Q: The target is a DUF968 domain-containing protein: MNGRTPTKKERLYIQAVLTHVGCIACVIDGREIENPELWTELHHDPDYGSTDENCHFHSFGLCVPHHRGVAPGGVRVPSDIAVRHPPLSNCARFVERYGTDELLCAQTWELLPQSVKDEIGFDLSLGEVPGGAK

The starting nanobody, numbered sequentially rather than by an antibody scheme, is: QGQLVESGGGLVQPGGSLRLSCADAGDLFSGSSMAWYRQAPGKERELVARIFESGRTLYADFVKGRFTISRDNAKSTLYLQMNSLKPEDTAMYYCARLSIEVPGEGLKFYWGQGTRVTVSA

The predicted pose of the binder on its target:
Amino acid sequence: MNGRTPTKKERLYIQAVLTHVGCIACVIDGREIENPELWTELHHDPDYGSTDENCHFHSFGLCVPHHRGVAPGGVRVPSDIAVRHPPLSNCARFVERYGTDELLCAQTWELLPQSVKDEIGFDLSLGEVPGGAK
Amino acid sequence: QGQLVESGGGLVQPGGSLRLSCADAGDLFSGSSMAWYRQAPGKERELVARIFESGRTLYADFVKGRFTISRDNAKSTLYLQMNSLKPEDTAMYYCARLSIEVPGEGLKFYWGQGTRVTVSA
């Protein structure tokens, strides 16, 4: 994991993203991914540095195809898939289809189990922030 | 489970309006993200609008202010007000409930059977 070691609450968030919400692009498309933990990678909003306070809360899940444009062995992906980090182009198609990192993070927070939000103690989708300055 | 029932579809002239409803008989409506998707013949299913548990909404770009998603949690009913309808809006419209809050399981989609909307001169 890049950057600062996650706190306990940040690890709870990351686990919920990878195991429950999964790939937010697939969710937007109305597509379920079997075993999302196996195929979902964490994407950090680049507007938050890897050592910034609370940086891990500003992340969301993308499956390998949506994240990096790679087709894992035996997996078929649409040839016109919009990719966040395409190997040979820019992410304009991804942003046009799914929106900005900020919006995707907010949608991911909206979809967290309420019990997880309660344990974390705030909800970024509501404009709330972690319990003030550290 | 799978107890979403859509209604309100029909035949309408271009420029007309329809109001779609989706009734959910289960107990999970108020704690769920709800959405309308549509599928035209020969096309992939696409998001029309989503309303989150918080009441926040998201619309596909093609909606362009013509449709309004809303929910009534007391009646466990999702709505889509569709105005200024165009022939391109002709499709089967599906209600979807998203977010089964079971730890260790991913999000699941529960789909209604759909209601047909035909916009024809």

A: All the structures and binding outcomes here are computer predictions, not measurements.

Q: If the binder's arginine 56 is changed to tyrosine and leucine 98 to threonine, does it lose grip on the target?

A: Yes, its predicted grip loosens greatly. In the starting design, Arg56 in CDR2 lies against the target's Glu110, and Leu98 in CDR3 meets the target's Leu111. The variant has no reliable pose. A smaller, more polar threonine may spoil the contact between the leucines, but either change could be responsible.

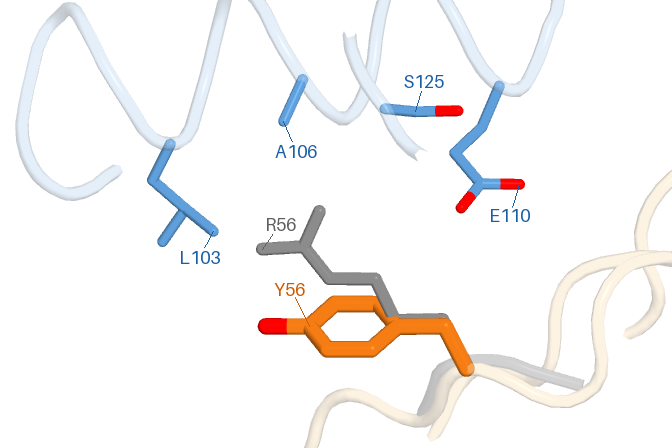
Arginine 56 to tyrosine, overlaid on the earlier pose, with the old side chain gray, the new one orange and target residues, including Glu110 and Ser125, blue. These views use one predicted model apiece and draw its polar contacts as dashes; the text counts only contacts that most of the models share.

Q: Tell me whether leucine 58 to tyrosine, with glutamate 101 to tryptophan, affects binding.

A: It seems to: predicted binding weakens sharply. The binder's Leu58 rests on the target's Gln107, while Glu101 in CDR3 has no lasting contact. Both replacements add aromatic bulk, but the variant cannot be placed with confidence, so the cause is unclear.

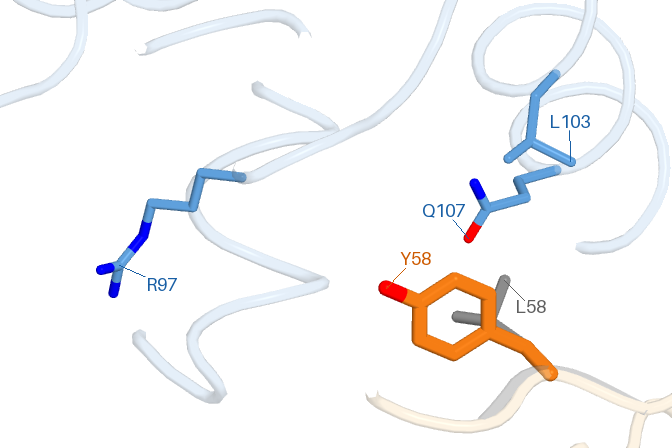
Leucine 58 to tyrosine, overlaid on the earlier pose near the target's Arg97, Leu103 and Gln107.

Q: Would changing phenylalanine 109 to histidine give better or worse binding than the starting design?

A: Far worse, by prediction. Phe109 in CDR3 lies against the target's Val27, Gly30 and Glu32, and its backbone hydrogen-bonds to Glu32. Histidine yields no dependable pose, suggesting that a smaller, more polar ring covers this patch poorly.

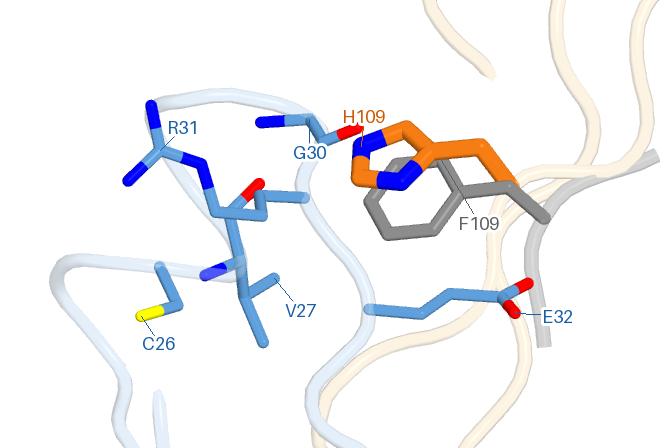
Phenylalanine 109 to histidine, overlaid on the earlier pose beside the target's Val27, Gly30 and Glu32.

Q: With glutamate 53 to aspartate and isoleucine 100 to aspartate, would the binder lose its hold?

A: Yes, its hold is expected to be much looser. The binder's Glu53 only grazes the target's Gln114, as Ile100 does the target's His20, and the variant has no convincing pose. Putting a charge in place of a hydrophobic side chain may be costly, but such faint contacts do not explain the loss.

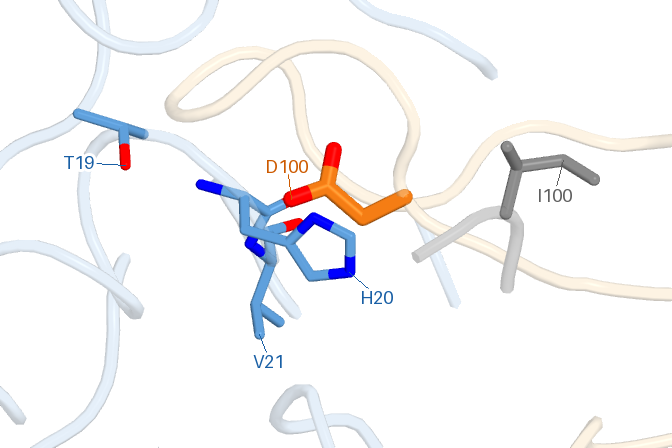
Isoleucine 100 to aspartate, overlaid on the earlier pose near the target's Thr19, His20 and Val21.

Q: Does leucine 98 to proline affect how the nanobody binds?

A: Apparently so: modelled binding falls steeply. Leu98 sits against the target's Leu111, and with proline the binder's placement becomes uncertain. Proline has less reach and restricts the backbone, so it may both give up that hydrophobic contact and distort the base of CDR3.

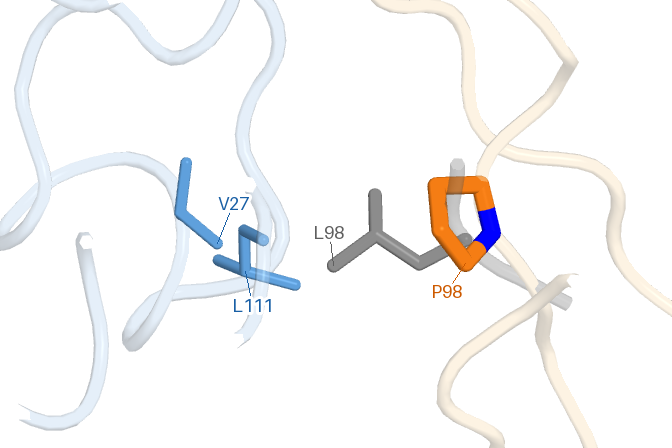
Leucine 98 to proline, overlaid on the earlier pose with the target's Val27 and Leu111.

Q: Would a variant with valine 102 to aspartate and glycine 106 to phenylalanine bind better or worse than the start?

A: Far better in the prediction, and it becomes the working design. Gly106 in CDR3 only brushes the target's Thr19, His20 and Pro36, whereas Phe106 settles against His20 and Pro36. The binder's Ile100 also gains contact with the target's Pro113. Val102 skims that same His20, and Asp102 has no steady partner. Surface buried by the new ring is the likeliest explanation, though neither change is tested alone.

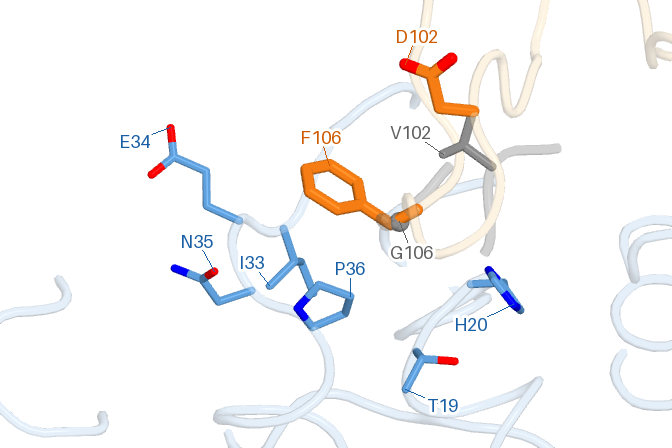
Glycine 106 to phenylalanine and valine 102 to aspartate, with the target's Thr19, His20 and Pro36.

Q: If arginine 56 is changed to aspartate, does the working design lose grip?

A: Yes, the computed grip slackens severely. In the working design, Arg56 hydrogen-bonds to the backbone of the target's Ser125. Aspartate leaves no trustworthy pose, plausibly because its negative charge is repelled by the target's nearby Glu110.

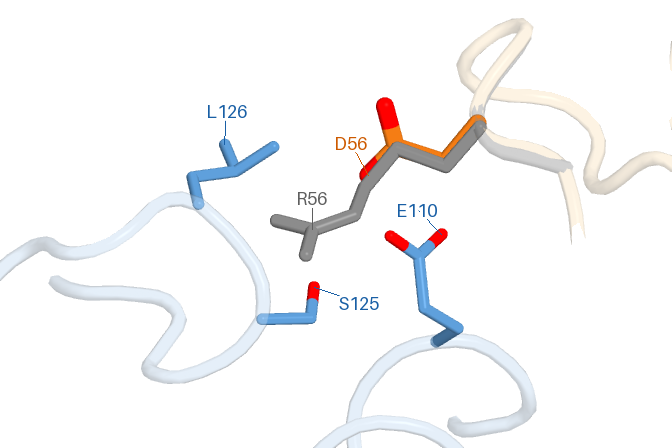
Arginine 56 to aspartate, beside the target's Glu110, Ser125 and Leu126.

Q: Tell me whether phenylalanine 109 to tyrosine makes a difference.

A: It seems to: predicted binding is much weaker. Tyrosine only adds a hydroxyl to the ring that covers the target's Val27, Gly30 and Glu32, yet no clear binding arrangement remains. There may be no room or hydrogen-bond partner for that polar group.

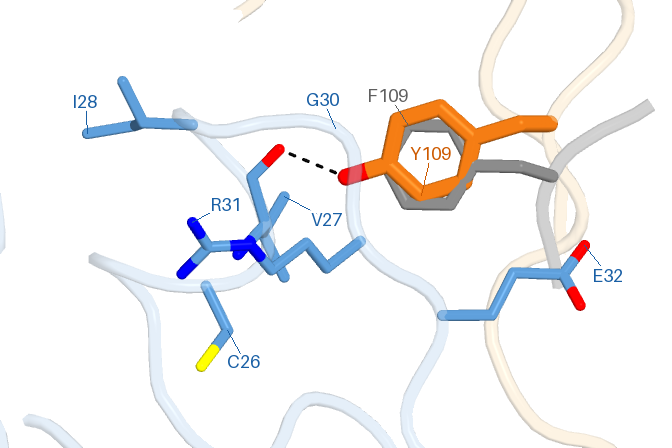
Phenylalanine 109 to tyrosine, with the target's Val27, Gly30 and Glu32.

Q: Is arginine 50 to asparagine better or worse than the working design?

A: Worse, as modelled. Arg50 in CDR2 lightly touches the target's Val27 and Ile28, while the shorter asparagine makes no stable contact. The binder's Leu47 gains contact with Ile28, but its Tyr37 loses a hydrogen bond to that residue's backbone, and its Leu98 parts from the target's Leu111. Arginine may therefore help seat the surrounding interface.

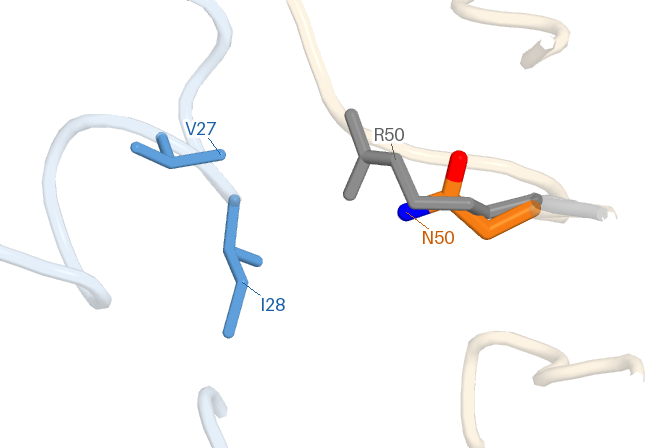
Arginine 50 to asparagine, near the target's Val27 and Ile28.

Q: Would changing arginine 56 to asparagine loosen the binder's grip?

A: No, its predicted grip tightens, and the change joins the working design. Arginine's hydrogen bond to the backbone of the target's Ser125 gives way to one from Asn56 to the target's Glu110. Asparagine is about the size of aspartate, but it is neutral and can donate a hydrogen bond to a carboxylate, which probably explains their opposite outcomes.

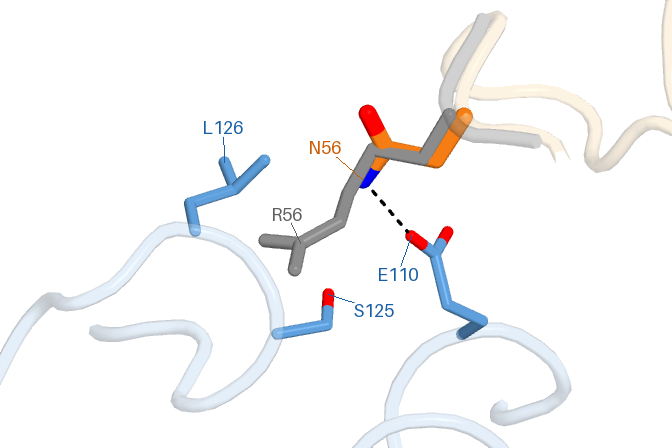
Arginine 56 to asparagine, beside the target's Glu110, Ser125 and Leu126.

Q: Tell me whether phenylalanine 52 to asparagine, together with phenylalanine 109 to glutamine, alters binding.

A: It appears to: computed binding drops a long way. Phe52 in CDR2 lies across the target's helical Gln107, Glu110 and Leu111, and Phe109 covers the target's Val27 and Gly30. With polar amides replacing both rings, the pose is unreliable. Lost nonpolar packing is a likely cause, although the two effects cannot be separated.

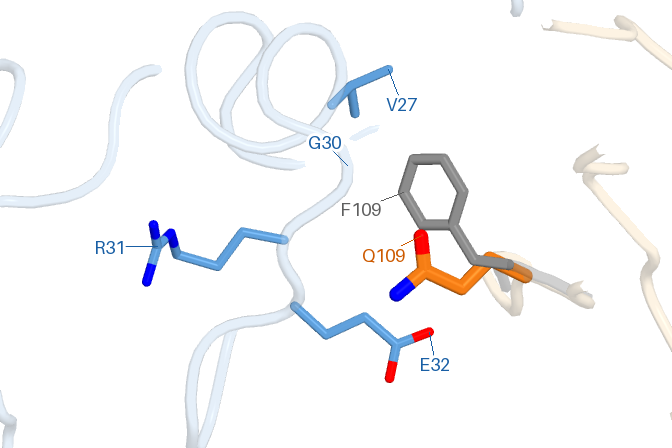
Phenylalanine 109 to glutamine, overlaid on the earlier pose near the target's Val27, Gly30 and Glu32.

Q: With asparagine 56 to histidine and glutamate 105 to glutamine, is binding better or worse than in the working design?

A: It is predicted to be worse. His56 keeps the hydrogen bond to the target's Glu110 and also presses against it. Gln105 in CDR3, like the glutamate before it, bonds through its backbone to the target's His20. These contacts do not account for the decline.

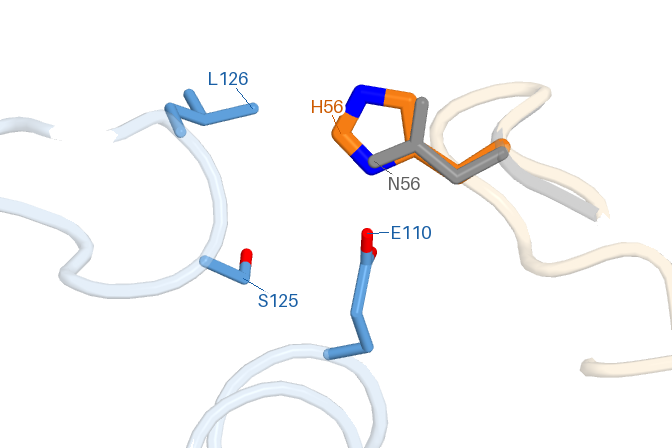
Asparagine 56 to histidine, beside the target's Glu110, Ser125 and Leu126.

Q: If isoleucine 100 is changed to proline and glutamate 105 to asparagine, does the binder lose grip?

A: No, the modelled grip is firmer, and both changes are carried forward. Pro100 rests on the target's His20, as Ile100 does by this stage, and Asn105 retains the backbone hydrogen bond to it. Nearby, the binder's Leu107 trades packing against the target's Val21 for His20. Proline might steady CDR3 in a suitable shape, but the contacts differ little, and either change could supply the gain.

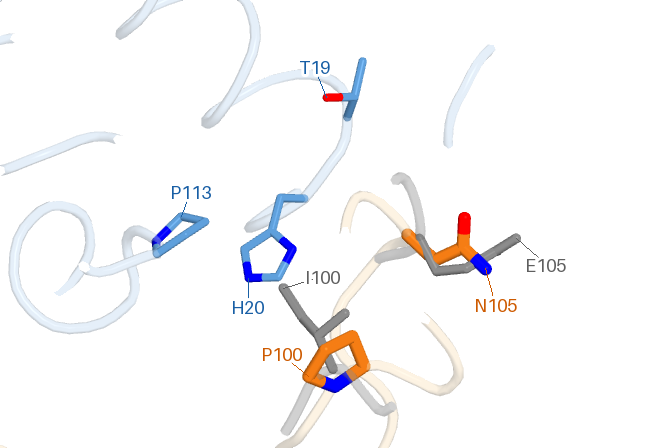
Glutamate 105 to asparagine and isoleucine 100 to proline, with the target's Thr19, His20 and Pro113.

Q: Do leucine 107 to phenylalanine and phenylalanine 109 to isoleucine together affect binding?

A: They seem to: predicted binding weakens greatly. Leu107 touches the target's His20 and Leu111 and forms a backbone-to-backbone hydrogen bond with His20. Phe107 touches the target's His20, Val21 and Val27, without that bond or the Leu111 contact. Ile109 keeps contact with the target's Gly30 but loses Val27 and the bond to Glu32, and the binder's Phe106 leaves the target's Gly22. Both replacements are hydrophobic, so shape appears to matter too.

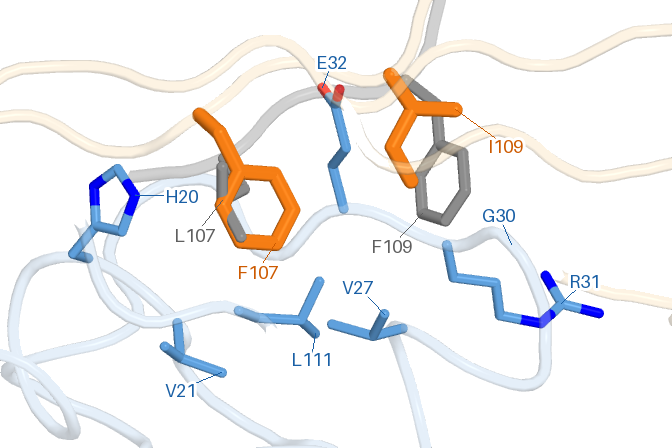
Leucine 107 to phenylalanine and phenylalanine 109 to isoleucine, among the target's His20, Val21, Val27, Gly30 and Leu111.

Q: Would phenylalanine 106 to valine, with leucine 107 to phenylalanine, do better or worse than the working design?

A: Far worse, according to the prediction. In the working design, Phe106 contacts the target's Leu18, Thr19, His20, Gly22, Pro36 and Glu37, and its backbone pairs with that of Thr19, next to Leu107's pairing with His20. The variant finds no assured pose. Valine may fill too little space, the ring at 107 too much, or both.

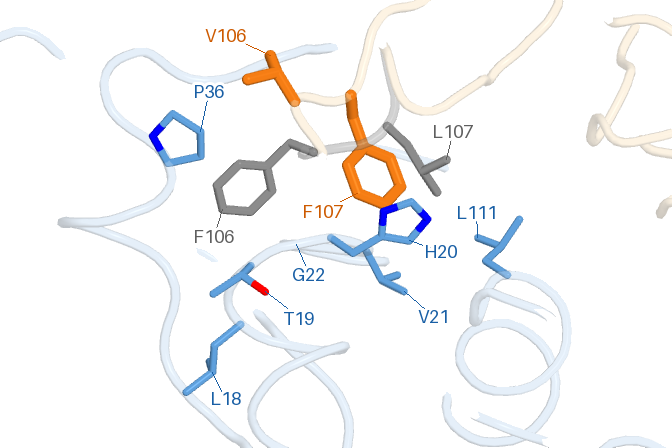
Phenylalanine 106 to valine and leucine 107 to phenylalanine, overlaid on the earlier pose with the target's Thr19, His20, Pro36 and Leu111.

Q: Would leucine 107 to tyrosine alone cost the binder its hold?

A: Yes, its computed hold is far weaker. Yet Tyr107 preserves leucine's backbone bond to the target's His20 and its packing against His20 and Leu111, and even adds a hydrogen bond to the backbone of Leu111. The contacts offer no explanation, though the larger ring may strain the fit.

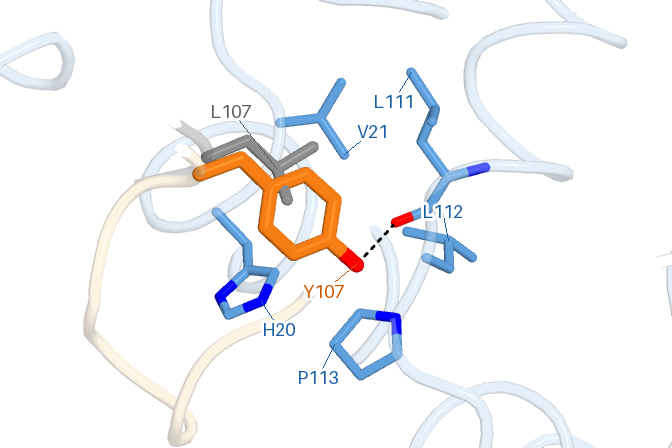
Leucine 107 to tyrosine, near the target's His20, Val21 and Leu111.

Q: Tell me whether glycine 104 to arginine, with leucine 107 to glutamine, has an effect.

A: It seems to: expected binding is much poorer. Gly104 in CDR3 scarcely meets the target's Thr19 and His20, while Leu107 spans the target's His20 and Leu111. The variant cannot be positioned reliably. Glutamine may be too polar there, or the loop may need glycine's flexibility.

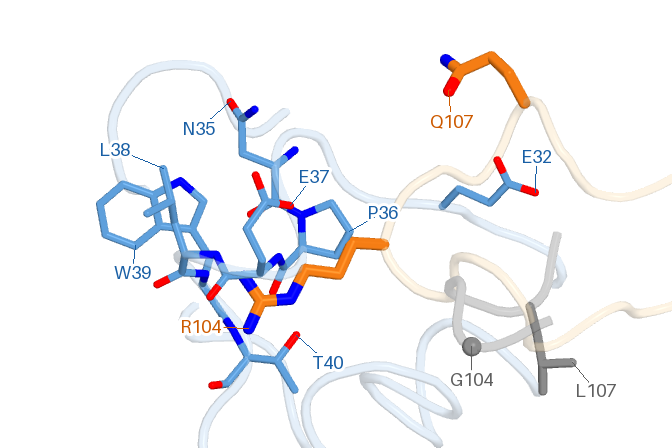
Leucine 107 to glutamine and glycine 104 to arginine, overlaid on the earlier pose with the target's Glu32, Pro36, Glu37 and Trp39.

Q: Which design comes out best overall?

A: The one combining arginine 56 to asparagine, isoleucine 100 to proline, valine 102 to aspartate, glutamate 105 to asparagine and glycine 106 to phenylalanine. It is predicted to bind far better than the start, with a confidently modelled interface.

Its sequence is: QGQLVESGGGLVQPGGSLRLSCADAGDLFSGSSMAWYRQAPGKERELVARIFESGNTLYADFVKGRFTISRDNAKSTLYLQMNSLKPEDTAMYYCARLSPEDPGNFLKFYWGQGTRVTVSA

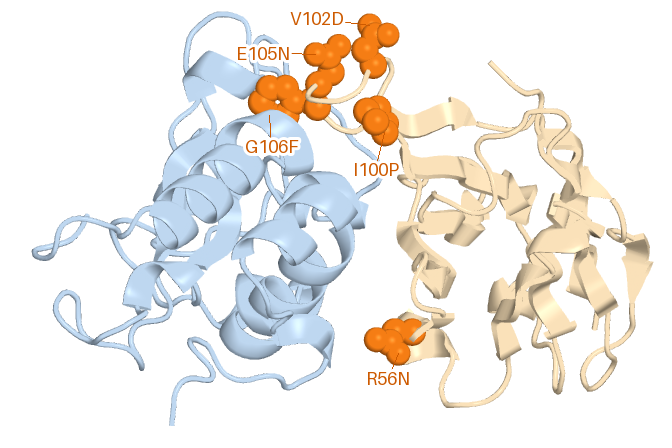
The whole final complex, with the target pale blue, the binder pale orange and the side chains that differ from the start as orange spheres.

Q: What does this target want from a binder?

A: The predictions favor a CDR3 that combines backbone hydrogen bonds with well-fitted hydrophobic side chains. Binder residues 105 to 107 bond through their backbones to the target's Thr19 and His20. Phe106 covers the target's surface around His20 and Pro36, Leu98 and Leu107 meet its Leu111, and Phe109 covers its Val27 and Gly30. The binder's Pro100 and Asn105 are favored as a pair, as are Asp102 and Phe106.

In CDR2, the favored design has aromatic Phe52 against the target helix bearing Glu110, with small, neutral donors, Ser54 and Asn56, bonding to that glutamate. The binder's long Arg50 bonds to the backbone of the target's Val27. Framework residues, never varied here, also take part: Tyr37 and Arg45 bond to the target's backbone around Gly30, and Glu44 forms a salt bridge with its Arg31.

The predictions argue against aspartate at binder position 56, asparagine at 50, proline at 98, tyrosine at 107 and more polar rings at 109. Every variant that replaces Leu98, Leu107 or Phe109 fares far worse, even one that gains a hydrogen bond, so those side chains are best kept.